Designing a minibinder against an Enterococcus RinA family regulator

The binder covers a largely helical surface of a RinA family phage transcriptional regulator from Enterococcus, together with an adjoining loop. The patch is rich in lysine and arginine, with tryptophan and histidine rings among them.

The target sequence is: MKKGTFKMLEGLIEDYPTMERYIKRVELEIEYPWQQSDDNVGGSRSTSATSATERAGLKLATDKHLRLLRERKKALDKTVQSAKPETIKIIRLWYWTKPRTKTWDGIAEEVGYSKRMCHLLRNEFIESLGKELGEIN

The starting minibinder has 69 residues: SLAEFKEELEMLRDMHEQDMKLLNDQLAKAKDPEEKAKIIAEMVQATEDQIGQVLEALKEYLAEEAAAQ

Here is the predicted structure of the unmutated complex.
């Protein structure tokens, strides 16, 4: 796996606990968009067609972003649901504990595995997520 | 094989780098000299453990190569 892909997948795992809240916030922005009055007197404004084109482009970009977020959340949900309990304990201690308080030696001791086994289980989890997202084969 | 040995060394290096980053961040936040000394001792222990794990991986590789003759 490329180092850049590995780092990207780690970032998704770190974000997982807050993803549902973030997705709901983006959904509300689409359904109930906050709209400022633009009746200001000093503004030079583009034509109505130009403004409609800009709003359509923003909505399309936002819809695409939301679709990506939902795909990532779904892949993470599935990967978490399929993972062994011991793997989830490792992922929680390294990625979902803030601030991070344990070295890999400390995690290994707590879960009752070798450091090598912890690495294998973590990498298996990351690879499963990568396959689910189509980022790796 | 040699490729599997190299992969294990990269794993050991990467995990050690992550541990050292964590301990360095903790050391930067520590205010008490006793806490700093404890963190430094943990960094030394982690480095000694790393060396032991690398040597064990080497011994396993050499044993596999001898058995494959």
């Amino acid at each position: 796996m490329k180092k850049g892909t590995f780092k990207m997948l780690e970032g998704l795992i770190e974000d997982y606990p807050t993803m549902e809240r973030y997705i709901k916030r983006v959904e509300l922005e689409i359904e109930y968009p906050w709209q400022q009055s633009d009746d200001n007197v000093g503004g030079s404004r583009s034509t109505s067609a130009t403004s409609a084109t800009e709003r359509a482009g923003l909505k399309l970009a936002t819809d695409k972003h939301l679709r990506l977020l939902r795909e990532r959340k779904k892949a993470l949900d599935k990967t978490v649901q399929s993972a062994k309990p011991e793997t989830i304990k490792i992922i929680r201690l390294w990625y979902w504990t803030k601030p991070r308080t344990k070295t890999w030696d400390g995690i290994a001791e707590e879960v009752g595995y070798s450091k090598r086994m912890c690495h294998l289980l973590r990498n298996e989890f990351i690879e499963s997520l990568g396959k689910e997202l189509g980022e790796i084969n | 094989s040699l490729a599997e040995f190299k992969e294990e060394l990269e794993m050991l290096r990467d995990m050690h780098e992550q541990d050292m980053k964590l301990l360095n961040d903790q050391l930067a936040k520590a205010k008490d000299p006793e806490e700093k000394a404890k963190i430094i001792a943990e960094m030394v222990q982690a480095t000694e453990d790393q060396i032991g794990q690398v040597l064990e991986a080497l011994k396993e590789y050499l044993a596999e190569e001898a058995a494959a003759q």

Binder helix 1 supplies most of the starting interface, running from the target's R116 and H119 past W104 to the loop at R100 to T103. Helix 2 adds contacts alongside it. All structures and effects on binding described here are computed, not measured. Each trial makes a swap in the incumbent, the best design so far.

1. E8K, in helix 1, is predicted to weaken binding greatly. The binder's E8 forms a salt bridge with target R116, and with lysine in its place the complex can no longer be modelled reliably. The likely reason is that attraction to the arginine turns into repulsion. The starting design remains the incumbent.

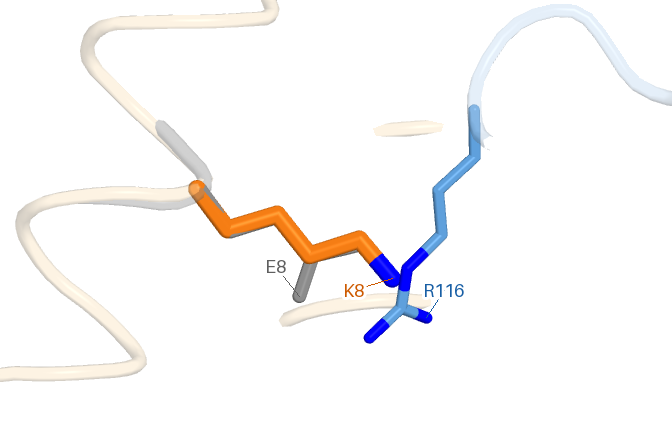
E8K is laid onto the earlier design's pose beside target R116, with the old side chain gray, the new one orange and the target residue blue. Throughout, dashed lines are the polar contacts of just the one model drawn; the text counts only contacts that most of the models share.

2. With L22E, further along helix 1, predicted affinity is much lower. The leucine rests against R100, K102 and T103 of the target loop, whereas the variant has no dependable placement. An acid might seem suited to these basic neighbors, but lysine and arginine have long hydrocarbon stems, and the site probably favors nonpolar contact. Leucine stays.

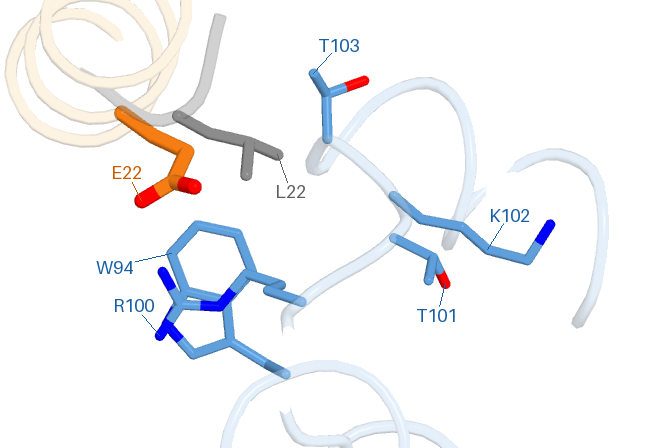
L22E is shown with target W94 and the loop from R100 to T103.

3. Q53W, in helix 2, gives a design predicted to bind more weakly. The glutamine only grazes target K115, and the tryptophan variant's position on the target is uncertain. There may be too little room for a large, rigid ring. The swap is dropped.

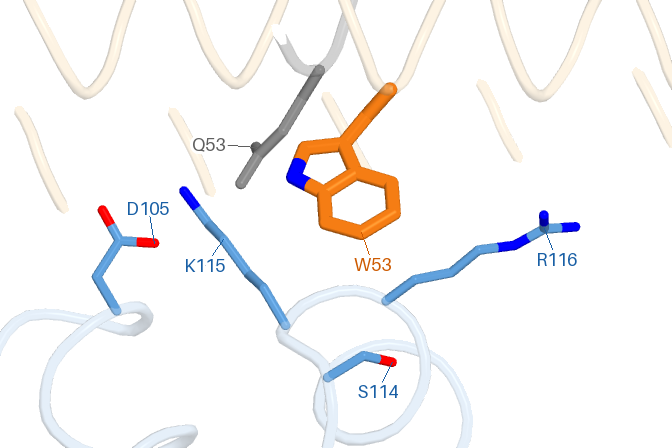
Q53W is shown with target D105, S114, K115 and R116.

4. With M11Q, in helix 1, the modelled interface improves. Methionine lies against target R116 and H119; glutamine keeps H119, reaches F6 and hydrogen-bonds to R122, which loses its bond to binder Q18. Binder L12 now meets target R116, while binder D19 and Q53 gain hydrogen bonds to the target backbone at D105 and R116, respectively. An amide seems to suit these polar surroundings, though the wider adjustments may contribute. M11Q is carried forward.

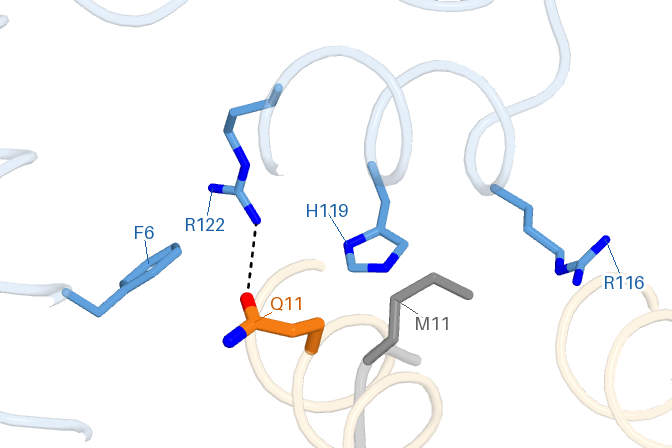
M11Q is shown among target F6, R116, H119 and R122.

5. Q53T is predicted to strengthen binding. In the incumbent, this glutamine contacts target K115 and R116 and hydrogen-bonds to the R116 backbone. Threonine keeps only the packing against R116, and binder L12 loses touch with that arginine. These losses do not explain the gain, but together with Q53W the result suggests that a compact side chain fits best. Q53T is kept.

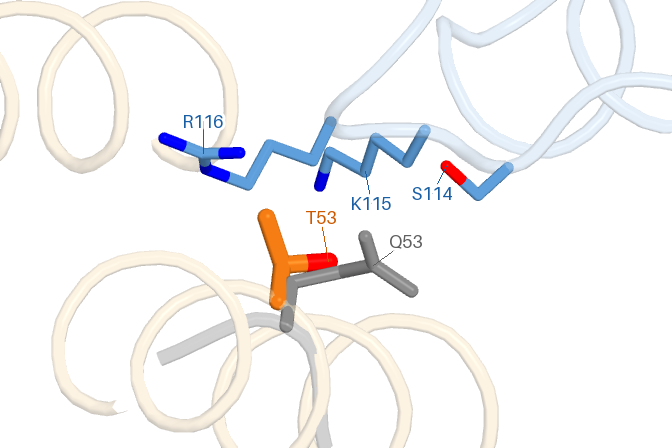
Q53T is shown beside target S114, K115 and R116.

6. H16Y, in helix 1, leaves predicted affinity about the same. Either ring merely brushes target K115, so the position appears peripheral. Elsewhere, binder L22 gains contact with target T101, and binder Q50 loses a hydrogen bond to target K115. The incumbent keeps histidine.

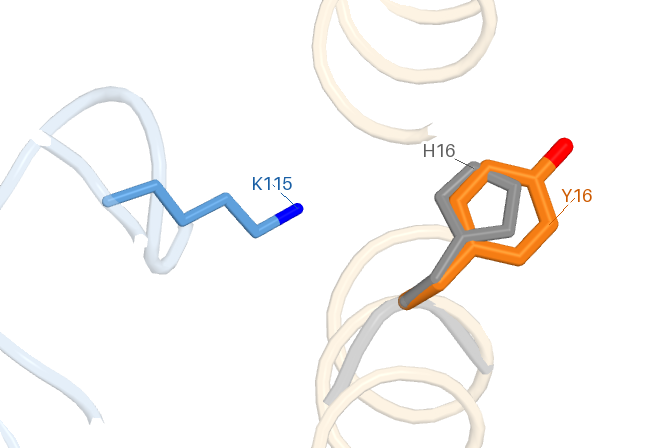
H16Y is shown with target K115.

7. With E8Y, the modelled interface deteriorates. Glutamate pairs with target R116 and lies against H119, while tyrosine only skims H119 and N123. Contacts shift along helix 1: among other changes, binder Q18 trades its hydrogen bond from target W104 to R100, and binder D14 gains a salt bridge with target K7. Both swaps at position 8 remove the acid facing R116, which plausibly accounts for their cost. E8 is retained.

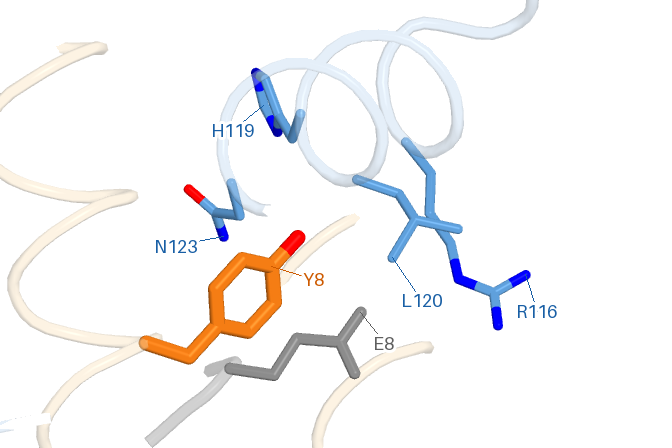
E8Y is shown with target R116, H119, L120 and N123.

8. The helix 1 variant D19E is predicted to bind far more weakly. Glutamate preserves the aspartate's packing against target T103 and W104, its hydrogen bond to the W104 backbone and its salt bridge with K115, and even adds a bond to the D105 backbone. Nearby, however, binder Q18 switches its hydrogen bond from target W104 to W94, binder M15 leaves target R122, and binder Q50 loses its bond to K115. The contacts hardly explain so large a drop; perhaps the extra methylene group nudges the helix out of place. Aspartate stays.

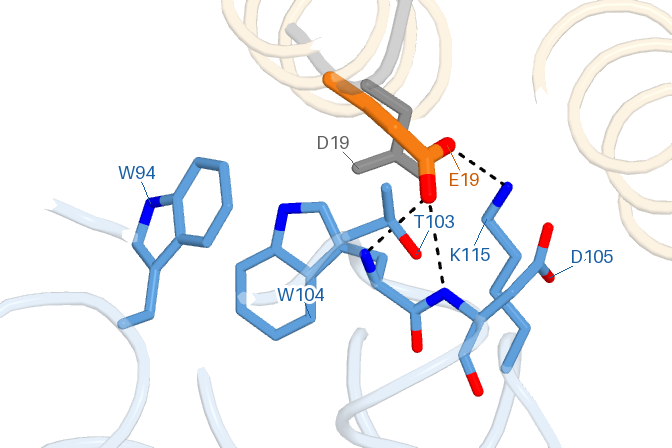
D19E is shown with target W94, T103, W104, D105 and K115.

9. Predicted affinity is lower with L12F, in helix 1. Leucine touches target H119, and phenylalanine reaches R116 as well. Meanwhile binder E8 loses contact with H119, binder Q50 loses its bond to target K115, and binder R13 approaches the similarly charged target K3. The ring may win its extra contact by displacing its neighbors. It is not adopted.

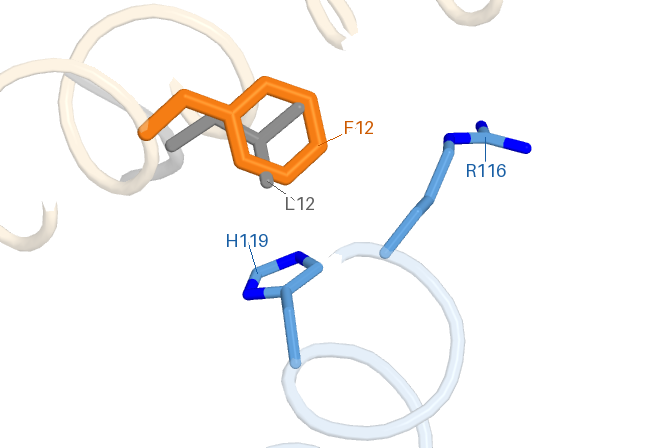
L12F is shown next to target R116 and H119.

10. Q50K, in helix 2, is predicted to weaken binding. Glutamine hydrogen-bonds to target K115, whereas lysine finds no lasting partner. Binder M15 and A57 also lose their packing against target K115 and R116, respectively. A lysine side chain cannot accept the hydrogen bond and is probably repelled by this basic patch. The incumbent stands.

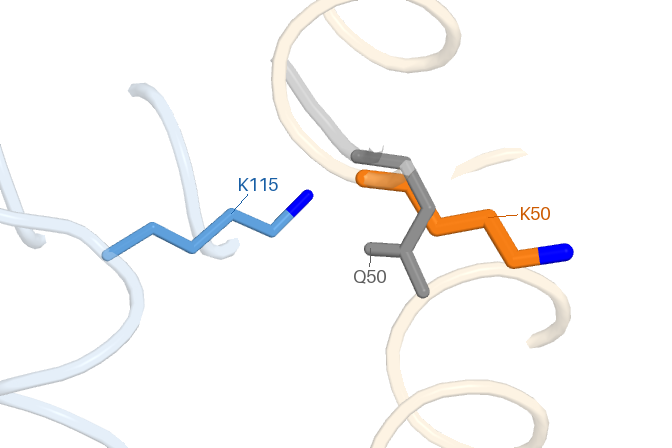
Q50K is shown with target K115.

11. D49S, in helix 2, yields a design predicted to bind more tightly. The aspartate sits against target D105, acid beside acid, while serine hydrogen-bonds to both D105 and K115. Replacing repulsion with hydrogen bonds appears to outweigh losses elsewhere, including the salt bridge from binder D19 to target K115 and the bond from binder Q18 to target W104. D49S joins M11Q/Q53T in the incumbent.

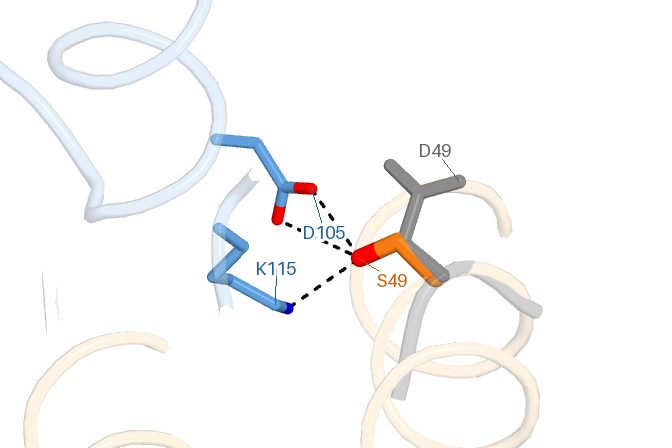
D49S is shown with target D105 and K115.

12. With M15D, in helix 1, predicted affinity is higher. Methionine lies against target W104, H119 and R122. Aspartate still contacts both rings, and adds a hydrogen bond to H119 and a salt bridge with R122. Binder Q18 gains a bond to target R100, although binder L22 loses its packing there, as do binder E8 and Q11 at H119. The site seems to reward matched polar partners over nonpolar bulk. M15D is carried forward.

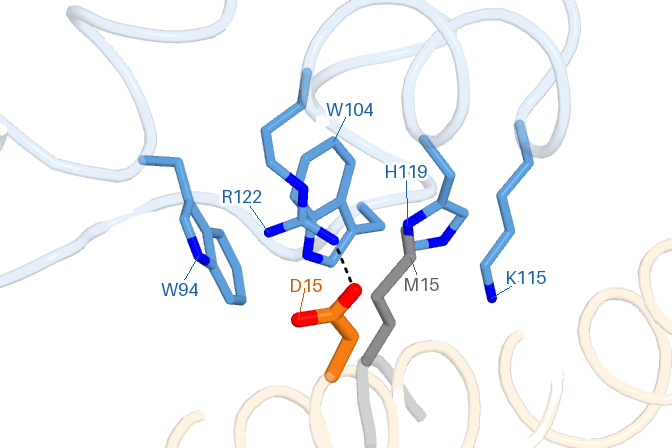
M15D is shown among target W94, W104, K115, H119 and R122.

13. E56N, in helix 2, makes no appreciable difference to the modelled interface. Glutamate leans on target R116 without forming a salt bridge, and the shorter asparagine scarcely reaches it. Binder E8 and E60 already pair with that arginine, which may make this acid dispensable. The incumbent is unchanged.

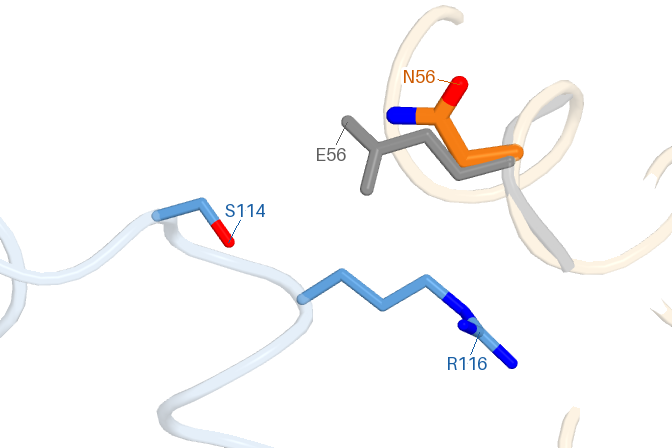
E56N is shown beside target S114 and R116.

14. With D19Y, the modelled interface deteriorates sharply. Aspartate fits against target T103 and W104 and hydrogen-bonds to the W104 backbone; the tyrosine variant cannot be placed with confidence. Read with D19E, this suggests a tight site that needs a short hydrogen-bond acceptor. D19 remains.

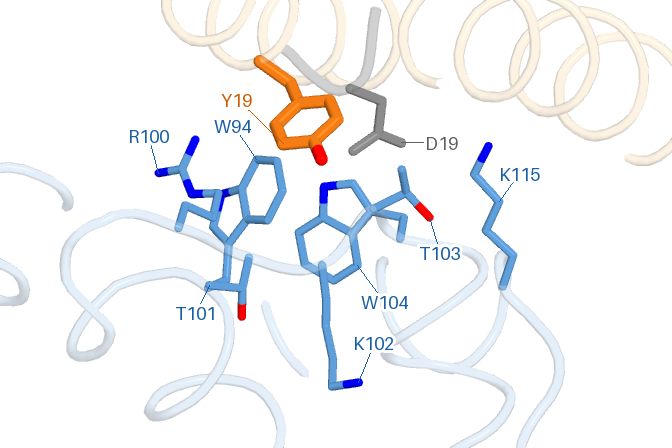
D19Y is shown with target W94, R100 to W104, and K115.

15. D14N, in helix 1, is predicted to leave binding essentially unchanged. Aspartate forms a salt bridge with target K3, while the neutral asparagine makes no persistent contact. The pair may be worth little, as is common when water competes for exposed charges. The swap is not kept.

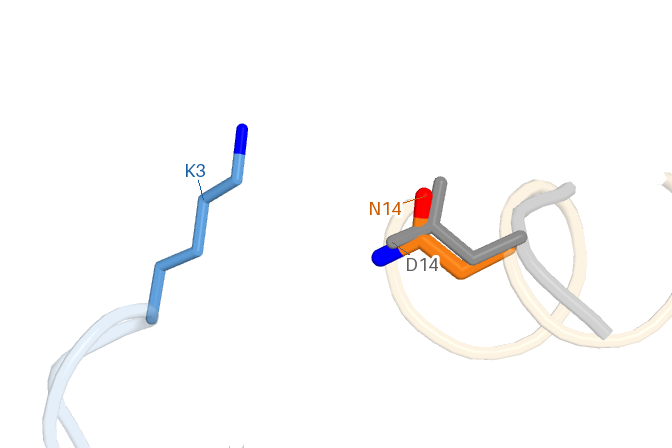
D14N is shown with target K3.

16. For D14Q, predicted affinity is about level with the incumbent's. The salt bridge with target K3 gives way to glancing contact with K3 and K7. Since amides of either length are tolerated, the charge here probably contributes little. D14 stays.

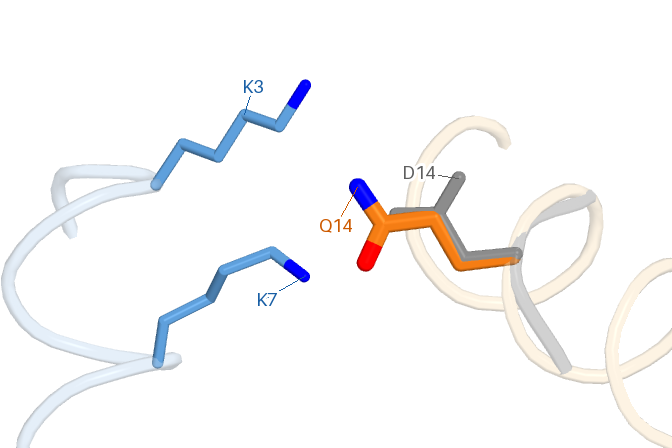
D14Q is shown with target K3 and K7.

The best design overall carries M11Q/M15D/D49S/Q53T. It is predicted to bind far more tightly than the starting design, and its interface is modelled with confidence.

Its sequence is: SLAEFKEELEQLRDDHEQDMKLLNDQLAKAKDPEEKAKIIAEMVQATESQIGTVLEALKEYLAEEAAAQ

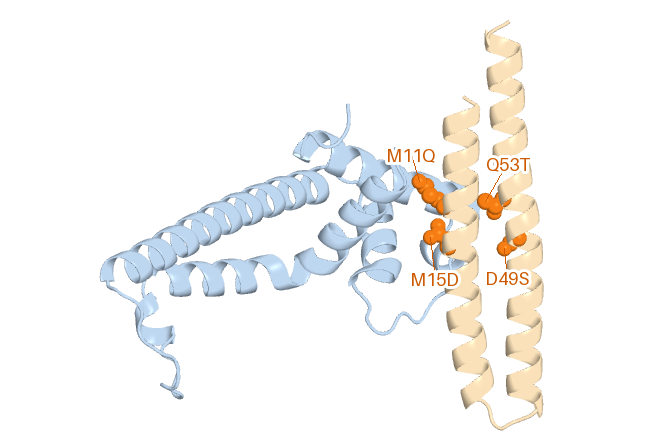
The final complex is shown with the target pale blue, the binder pale orange and the side chains of M11Q/M15D/D49S/Q53T as orange spheres.

Against this target, the predictions favor a largely polar binding face with carefully placed acids. On binder helix 1, that means glutamate at 8 for target R116, glutamine at 11 beside target F6, aspartate at 15 for target H119 and R122, and aspartate at 19 against the backbone of target W104. Leucine is preferred at 12, against target H119, and at 22, against the target loop. On helix 2, the predictions favor a small neutral hydroxyl at 49 for target D105 and K115, glutamine over lysine at 50, and a compact threonine at 53 beside target R116. Binder E60 also pairs with R116, but no trial tests it, and positions 14, 16 and 56 tolerate the swaps tried.

The modelled results argue against lysine facing target K115 or R116, an acid at binder position 22 or 49, aromatic bulk at 8, 12, 19 or 53, and even a modest lengthening of the side chain at 19.